Researcher: The nanobody covers a largely helical surface of a Clostridium DUF3783 domain-containing protein, where aromatic side chains lie among acidic ones.

The target sequence is: MENKSQVLIYGFTNDEISQIKETFNESKIPSILTLSESMAKMKINDIMEGKENLTDDTKLPDEKLVLFNNVSDKKIEKVIPAVIKISNKKPIFAVVTPVSINWSLKYLIEHMIDERSWYLKNNKK

The starting nanobody, numbered sequentially rather than by an antibody scheme, is: QVQLVQSGGGLVQAGGSLRLSCAASVRGYIPNGMGWYRQAPGKQRELVADILRSGSTLYADSGKGRFTISRDNAKNTVYLQMNRLKPEDTAVYYCHAHLRGRRGSDAWGQGTQVTVSS

Modelled complex:
């Protein structure tokens, strides 16, 4: 399967999503996929392939996520400030890697929260 | 720079057990996610199990109920207990650590062969 440029977003309001899509279109990011809590147990790869394995028994942390797949560093650095300005809460920004593509959405979010918490606690040491 | 040193592995008969260990040599940083991936001949590398510093775990279906991942944060060491091994578990098992950052740099162990004879 060819590795397509796309961005997965979670936890934004409908108004925020509309603004984010406009921003990403201006930066020539061709695909944006809106994630839902029902995708919590799905692997990132399966979500990007359009598979369905939805659940209603799994909660996700109260976070906003922007997950980049195959998007250049230059485009990423340009859109991050714009998304931060749109959102009233600082999103988690991450990229899909050969490792994280195999993670569930829930595990990826938990991973990013743990990394942020450890970094903030130990940043000056 | 993080180095992962694996131990364990080897040859075992079907139904047997093995325990893999992986120690991270890093100062002042405890990797957030650590775990194992495996690669059988002619197959792609696949997740086996991963565990966060908080203790949260992720298991692939192939080993669910038979494999248990755990970690000792004080020793920066992660363990995989593999029970009721099957010939299809035969693979090279690679320890992995996910490092800090938006791009998430990775560290990989050298790999250890696990061979399960029928």
């Amino acid at each position: 399967m060819e590795n397509k440029s796309q961005v997965l977003i979670y936890g934004f309001t409908n108004d925020e999503i509309s603004q984010i899509k406009e921003t990403f279109n201006e930066s020539k990011i061709p695909s944006i996929l809106t994630l839902s809590e029902s995708m919590a147990k799905m692997k990132i790869n399966d979500i990007m392939e359009g598979k369905e394995n939805l659940t209603d028994d799994t909660k996700l942390p109260d976070e906003k996520l922007v997950l980049f797949n195959n998007v250049s560093d230059k485009k990423i650095e340009k859109v991050i400030p714009a998304v931060i300005k749109i959102s009233n809460k600082k999103p988690i920004f991450a990229v899909v890697t050969p490792v994280s593509i195999n993670w569930s959405l829930k595990y990826l979010i938990e991973h990013m929260i743990d990394e942020r918490s450890w970094y903030l606690k130990n940043n000056k040491k | 720079q993080v180095q992962l040193v694996q131990s364990g592995g080897g040859l075992v008969q079907a139904g047997g057990s093995l325990r893999l260990s992986c120690a991270a040599s890093v100062r002042g940083y405890i990797p957030n996610g650590m775990g194992w991936y495996r690669q059988a001949p002619g197959k792609q590398r696949e997740l086996v199990a991963d565990i966060l510093r908080s203790g949260s775990t992720l298991y692939a279906d192939s080993g669910k109920g038979r494999f248990t991942i755990s970690r000792d944060n004080a020793k920066n060491t992660v363990y995989l207990q593999m029970n009721r091994l099957k010939p299809e578990d035969t693979a090279v098992y690679y320890c992995h650590a996910h490092l800090r950052g938006r791009r998430g740099s990775d560290a990989w162990g050298q790999g250890t062969q696990v061979t399960v004879s029928s």

Modeller: Every structure and binding effect here is computed by a model that predicts and evaluates the interface; none is measured.

Researcher: What does D106E do in the binder's CDR3?

Modeller: The calculation has no real preference, so the starting design remains the reference, our best so far. Aspartate and the longer glutamate both just graze target Val99.

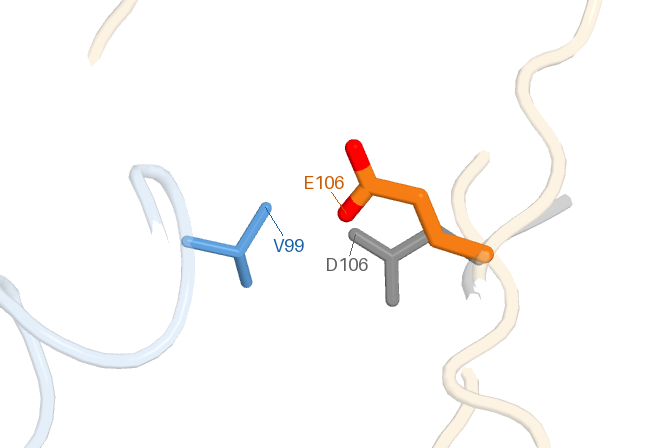
D106E beside target Val99, with the old side chain gray, the new one orange and target residues blue. Dashes in these pictures mark polar contacts in a single prediction; only those that persist from model to model count as bonds in the text.

Researcher: And L52W, in CDR2?

Modeller: It is strongly disfavored. The leucine nestles against target Tyr107, Glu110 and His111, while the tryptophan variant cannot be placed reliably. The large ring may simply not fit.

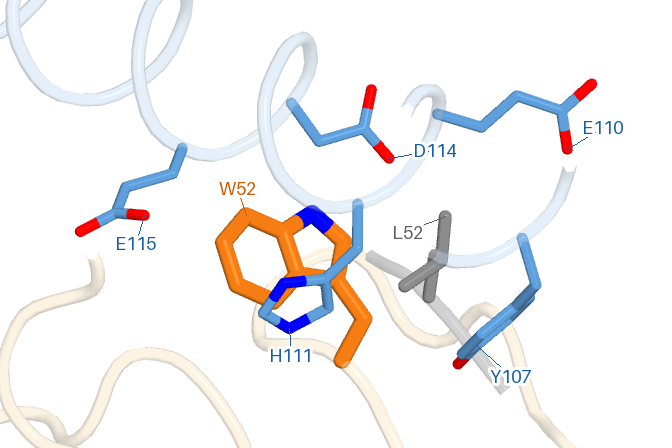
L52W with target Tyr107, Glu110 and His111.

Researcher: Suppose we combine Y29F in CDR1, L52F in CDR2, and H98A and R102L in CDR3?

Modeller: The calculation heavily disfavors that, and finds no dependable pose. In the reference, binder Tyr29 rests on target Trp118, binder His98 hydrogen-bonds to target His111, and binder Arg102 forms a salt bridge with target Glu77. The edits remove polar groups and enlarge position 52, but none can be blamed individually.

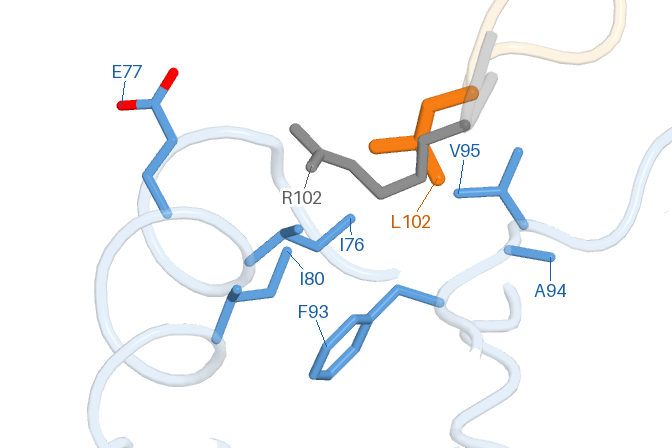
R102L with target Glu77, Ile80, Phe93 and Val95.

Researcher: What about R53I in CDR2 with R100V in CDR3?

Modeller: That pair is disfavored by a wide margin. Binder Arg53 lies against target Trp118, and binder Arg100 against target Glu115 and Tyr119. The variant's placement is uncertain, but short hydrophobic side chains may lack the reach and charge this acidic helix suits.

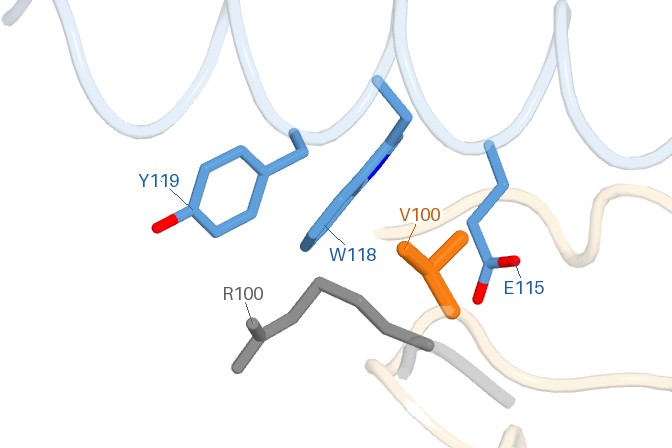
R100V with target Glu115, Trp118 and Tyr119.

Researcher: How do P31V and N32F fare in CDR1?

Modeller: They are favored, and become the reference. Position 31 has no stable target contact either way. Binder Asn32 hydrogen-bonds to target His111, whereas phenylalanine gives that up and lies against Glu115 and Trp118. Binder Ile30 replaces Tyr29 and Arg53 against that tryptophan, and binder His98 leaves target Trp103 and gains a hydrogen bond to Glu115. Aromatic packing plausibly helps, though the edits are not separated.

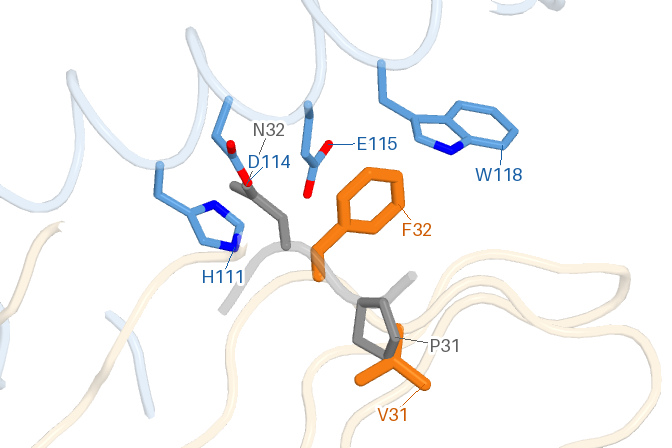
N32F and P31V with target His111, Asp114, Glu115 and Trp118.

Researcher: From there, what does R53F do?

Modeller: The calculation strongly disfavors it. Arginine brushes target Asp114 and Trp118, phenylalanine only Asp114. Binder Leu52 and Ser54 actually gain hydrogen bonds, so the contacts don't explain the result. Losing positive charge near an aspartate might.

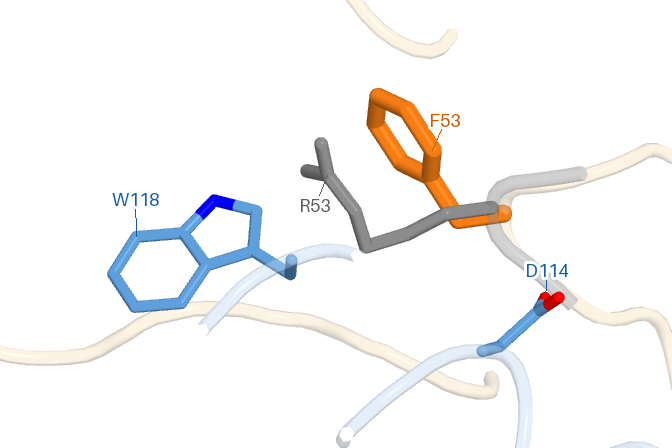
R53F with target Asp114 and Trp118.

Researcher: And adding a hydroxyl with F32Y?

Modeller: That is disfavored. Either ring contacts target Glu115 and Trp118, and the variant adds packing of binder Ile30 on target Asn122 and binder Arg53 on target Trp118. The contacts reveal no cause; perhaps the hydroxyl is costly to bury.

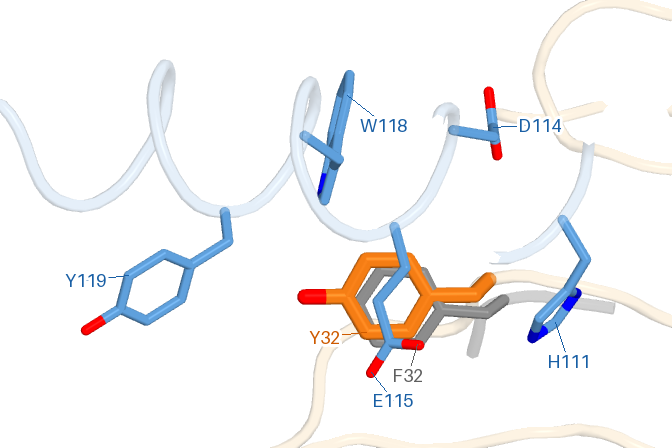
F32Y with target Glu115, Trp118 and their neighbors.

Researcher: What happens with L58F in CDR2?

Modeller: It comes out sharply disfavored. Leucine fits against target Trp103 and Tyr107, but with phenylalanine no trustworthy complex emerges. A rigid ring may crowd those aromatics.

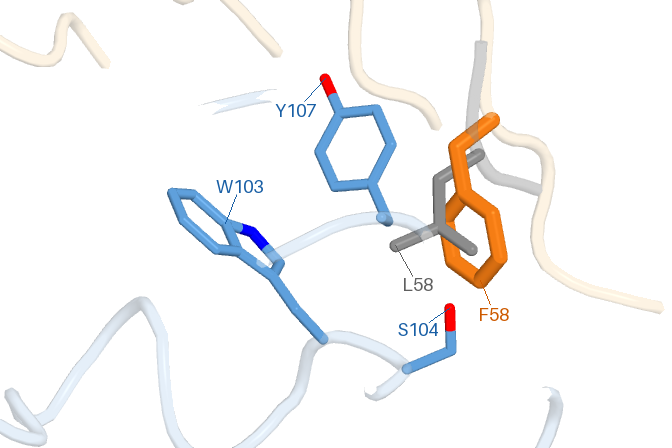
L58F with target Trp103, Ser104 and Tyr107.

Researcher: And D50G, also in CDR2?

Modeller: The calculation favors it, and it is carried forward. Aspartate packs against and hydrogen-bonds to target Tyr107, which glycine hardly reaches. However, target Asp114 gains a salt bridge with binder Arg53 and packing from Phe32, while binder Asp106 settles on target Val99. Burying the carboxylate may cost more than its hydrogen bonds repay.

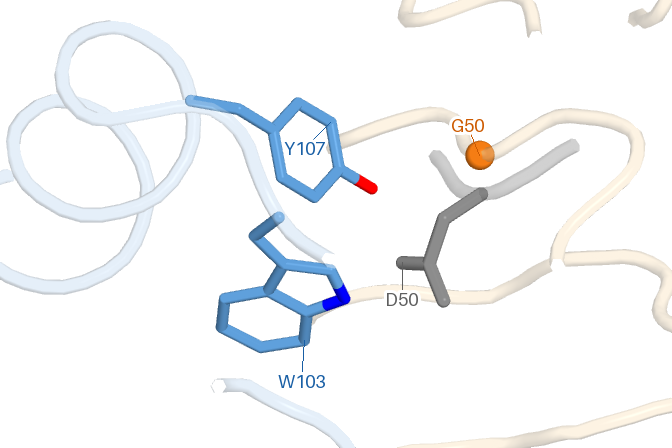
D50G with target Trp103 and Tyr107.

Researcher: What of F32V, I51V, R53S and D106E together?

Modeller: This variant is heavily disfavored. Binder position 32 trades target Trp118 for His111, and Ser53 cannot keep the salt bridge to target Asp114, although binder Ser54 gains a hydrogen bond there. Positions 51 and 106 retain their contacts, so the lost ring and charge are likelier causes, neither isolated.

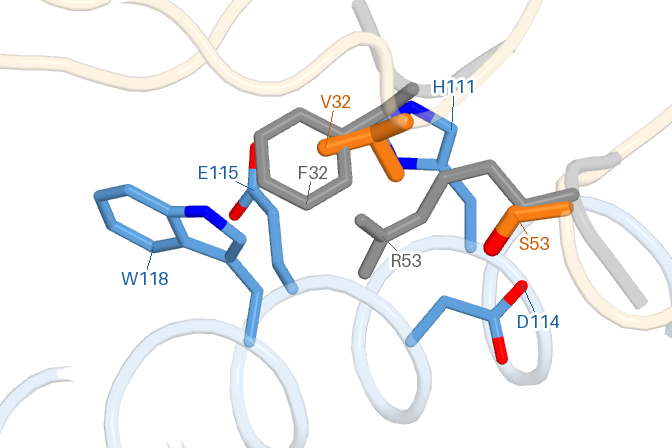
F32V and R53S with target His111, Asp114, Glu115 and Trp118.

Researcher: How about G33A in CDR1?

Modeller: Alanine is favored and joins the reference. Glycine only skims target His111, whereas alanine meets target Trp103. Its methyl group probably fills a small gap.

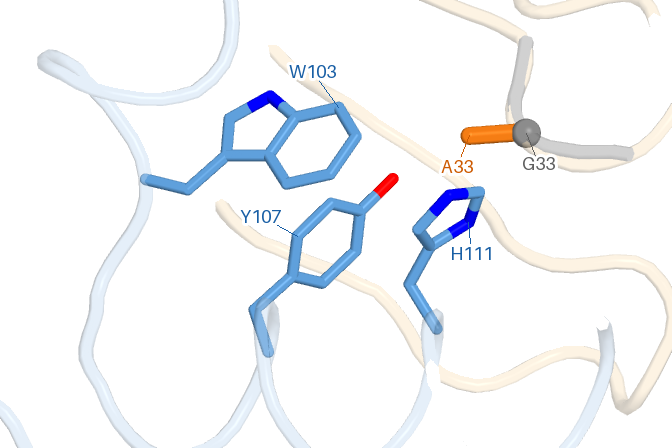
G33A with target Trp103, Tyr107 and His111.

Researcher: And I30V, S54P, G104S and S105I, spread across the three CDRs?

Modeller: The calculation favors the set, making it the reference. Binder Val30 keeps isoleucine's contact with target Trp118. Binder Pro54 leans on target Asp114, where serine has no lasting contact, and binder Arg53 gains packing against both. Positions 104 and 105 still have no steady partner. Proline may stiffen CDR2, but the credit belongs to the group.

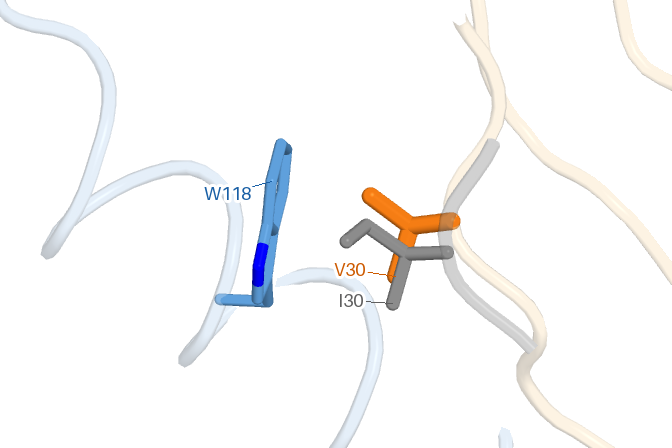
I30V with target Trp118.

Researcher: What does F32S with I51H give?

Modeller: A disfavored variant. Binder position 51 keeps its backbone hydrogen bond to target Tyr107, but serine merely grazes target His111 and Glu115, forfeiting the ring's packing. Binder Arg53 and Pro54 lose packing too. New contacts from binder Tyr37, Arg100 and Gly101 apparently don't compensate.

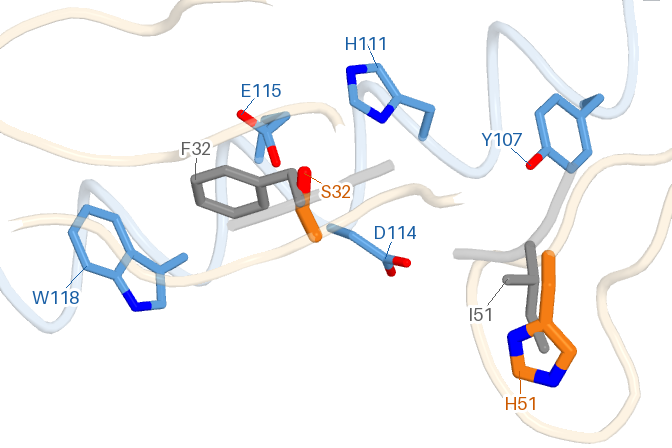
F32S and I51H with target Tyr107, His111, Glu115 and Trp118.

Researcher: And H98N in CDR3?

Modeller: The calculation is essentially indifferent, so histidine stays. Asparagine keeps the packing on target His111 without the hydrogen bond to Glu115, suggesting that bond contributes little.

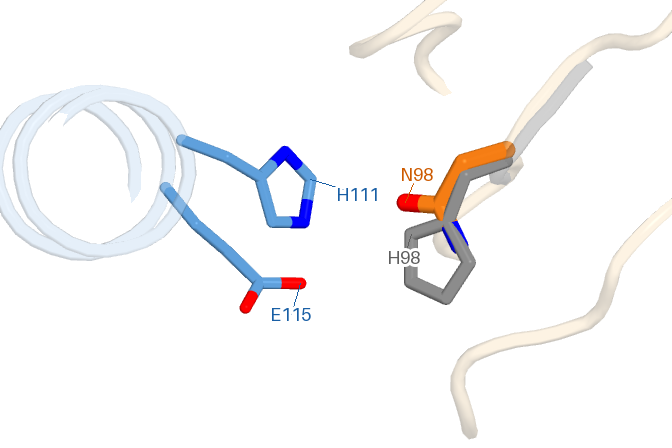
H98N with target His111 and Glu115.

Researcher: How does F32Y fare on the present reference?

Modeller: It is disfavored here too. Tyrosine retains phenylalanine's contacts and adds target His111, while binder His98 loses its hydrogen bond to target Glu115. Since H98N sheds that bond harmlessly, an awkwardly placed hydroxyl seems the better explanation.

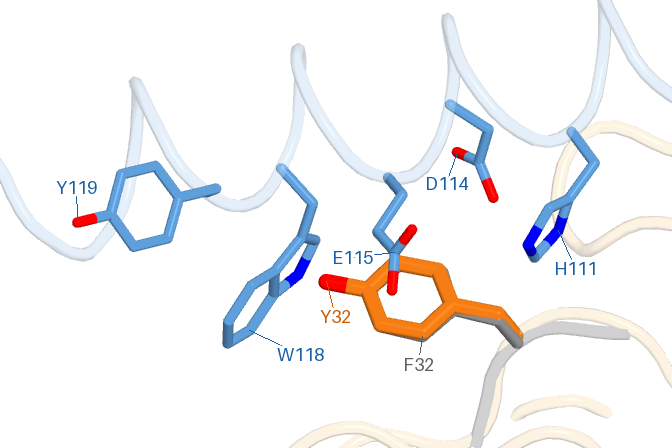
F32Y with target His111, Asp114, Glu115 and Trp118.

Researcher: Which design is best overall?

Modeller: The one carrying I30V, P31V, N32F, G33A, D50G, S54P, G104S and S105I. It is strongly favored over the start, with a confidently predicted interface.

Its sequence is: QVQLVQSGGGLVQAGGSLRLSCAASVRGYVVFAMGWYRQAPGKQRELVAGILRPGSTLYADSGKGRFTISRDNAKNTVYLQMNRLKPEDTAVYYCHAHLRGRRSIDAWGQGTQVTVSS

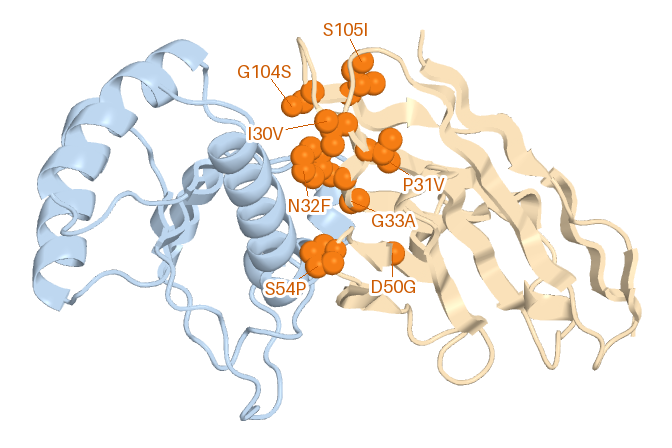
The final complex, with the target pale blue, the binder pale orange and side chains that differ from the start as orange spheres.

Researcher: So what does this target want from a binder?

Modeller: Against target Asp114, Glu115 and Trp118, the predictions favor binder Phe32 for packing and Arg53 for charge pairing, accompanied by Val30, Pro54 and Arg100. Around target Trp103 and Tyr107, they favor small residues, Ala33 and Gly50, with leucines at 52 and 58. Hydrogen bonds from binder Tyr37, Ser56 and the Ile51 backbone support this, while binder His96, Asp106 and Trp108 cover target Val99.

They disfavor aromatic bulk at binder positions 52 and 58, tyrosine at 32, and the variants that shrink Phe32 or replace Arg53. Close fit and complementary charge appear to matter more than extra hydrogen bonds.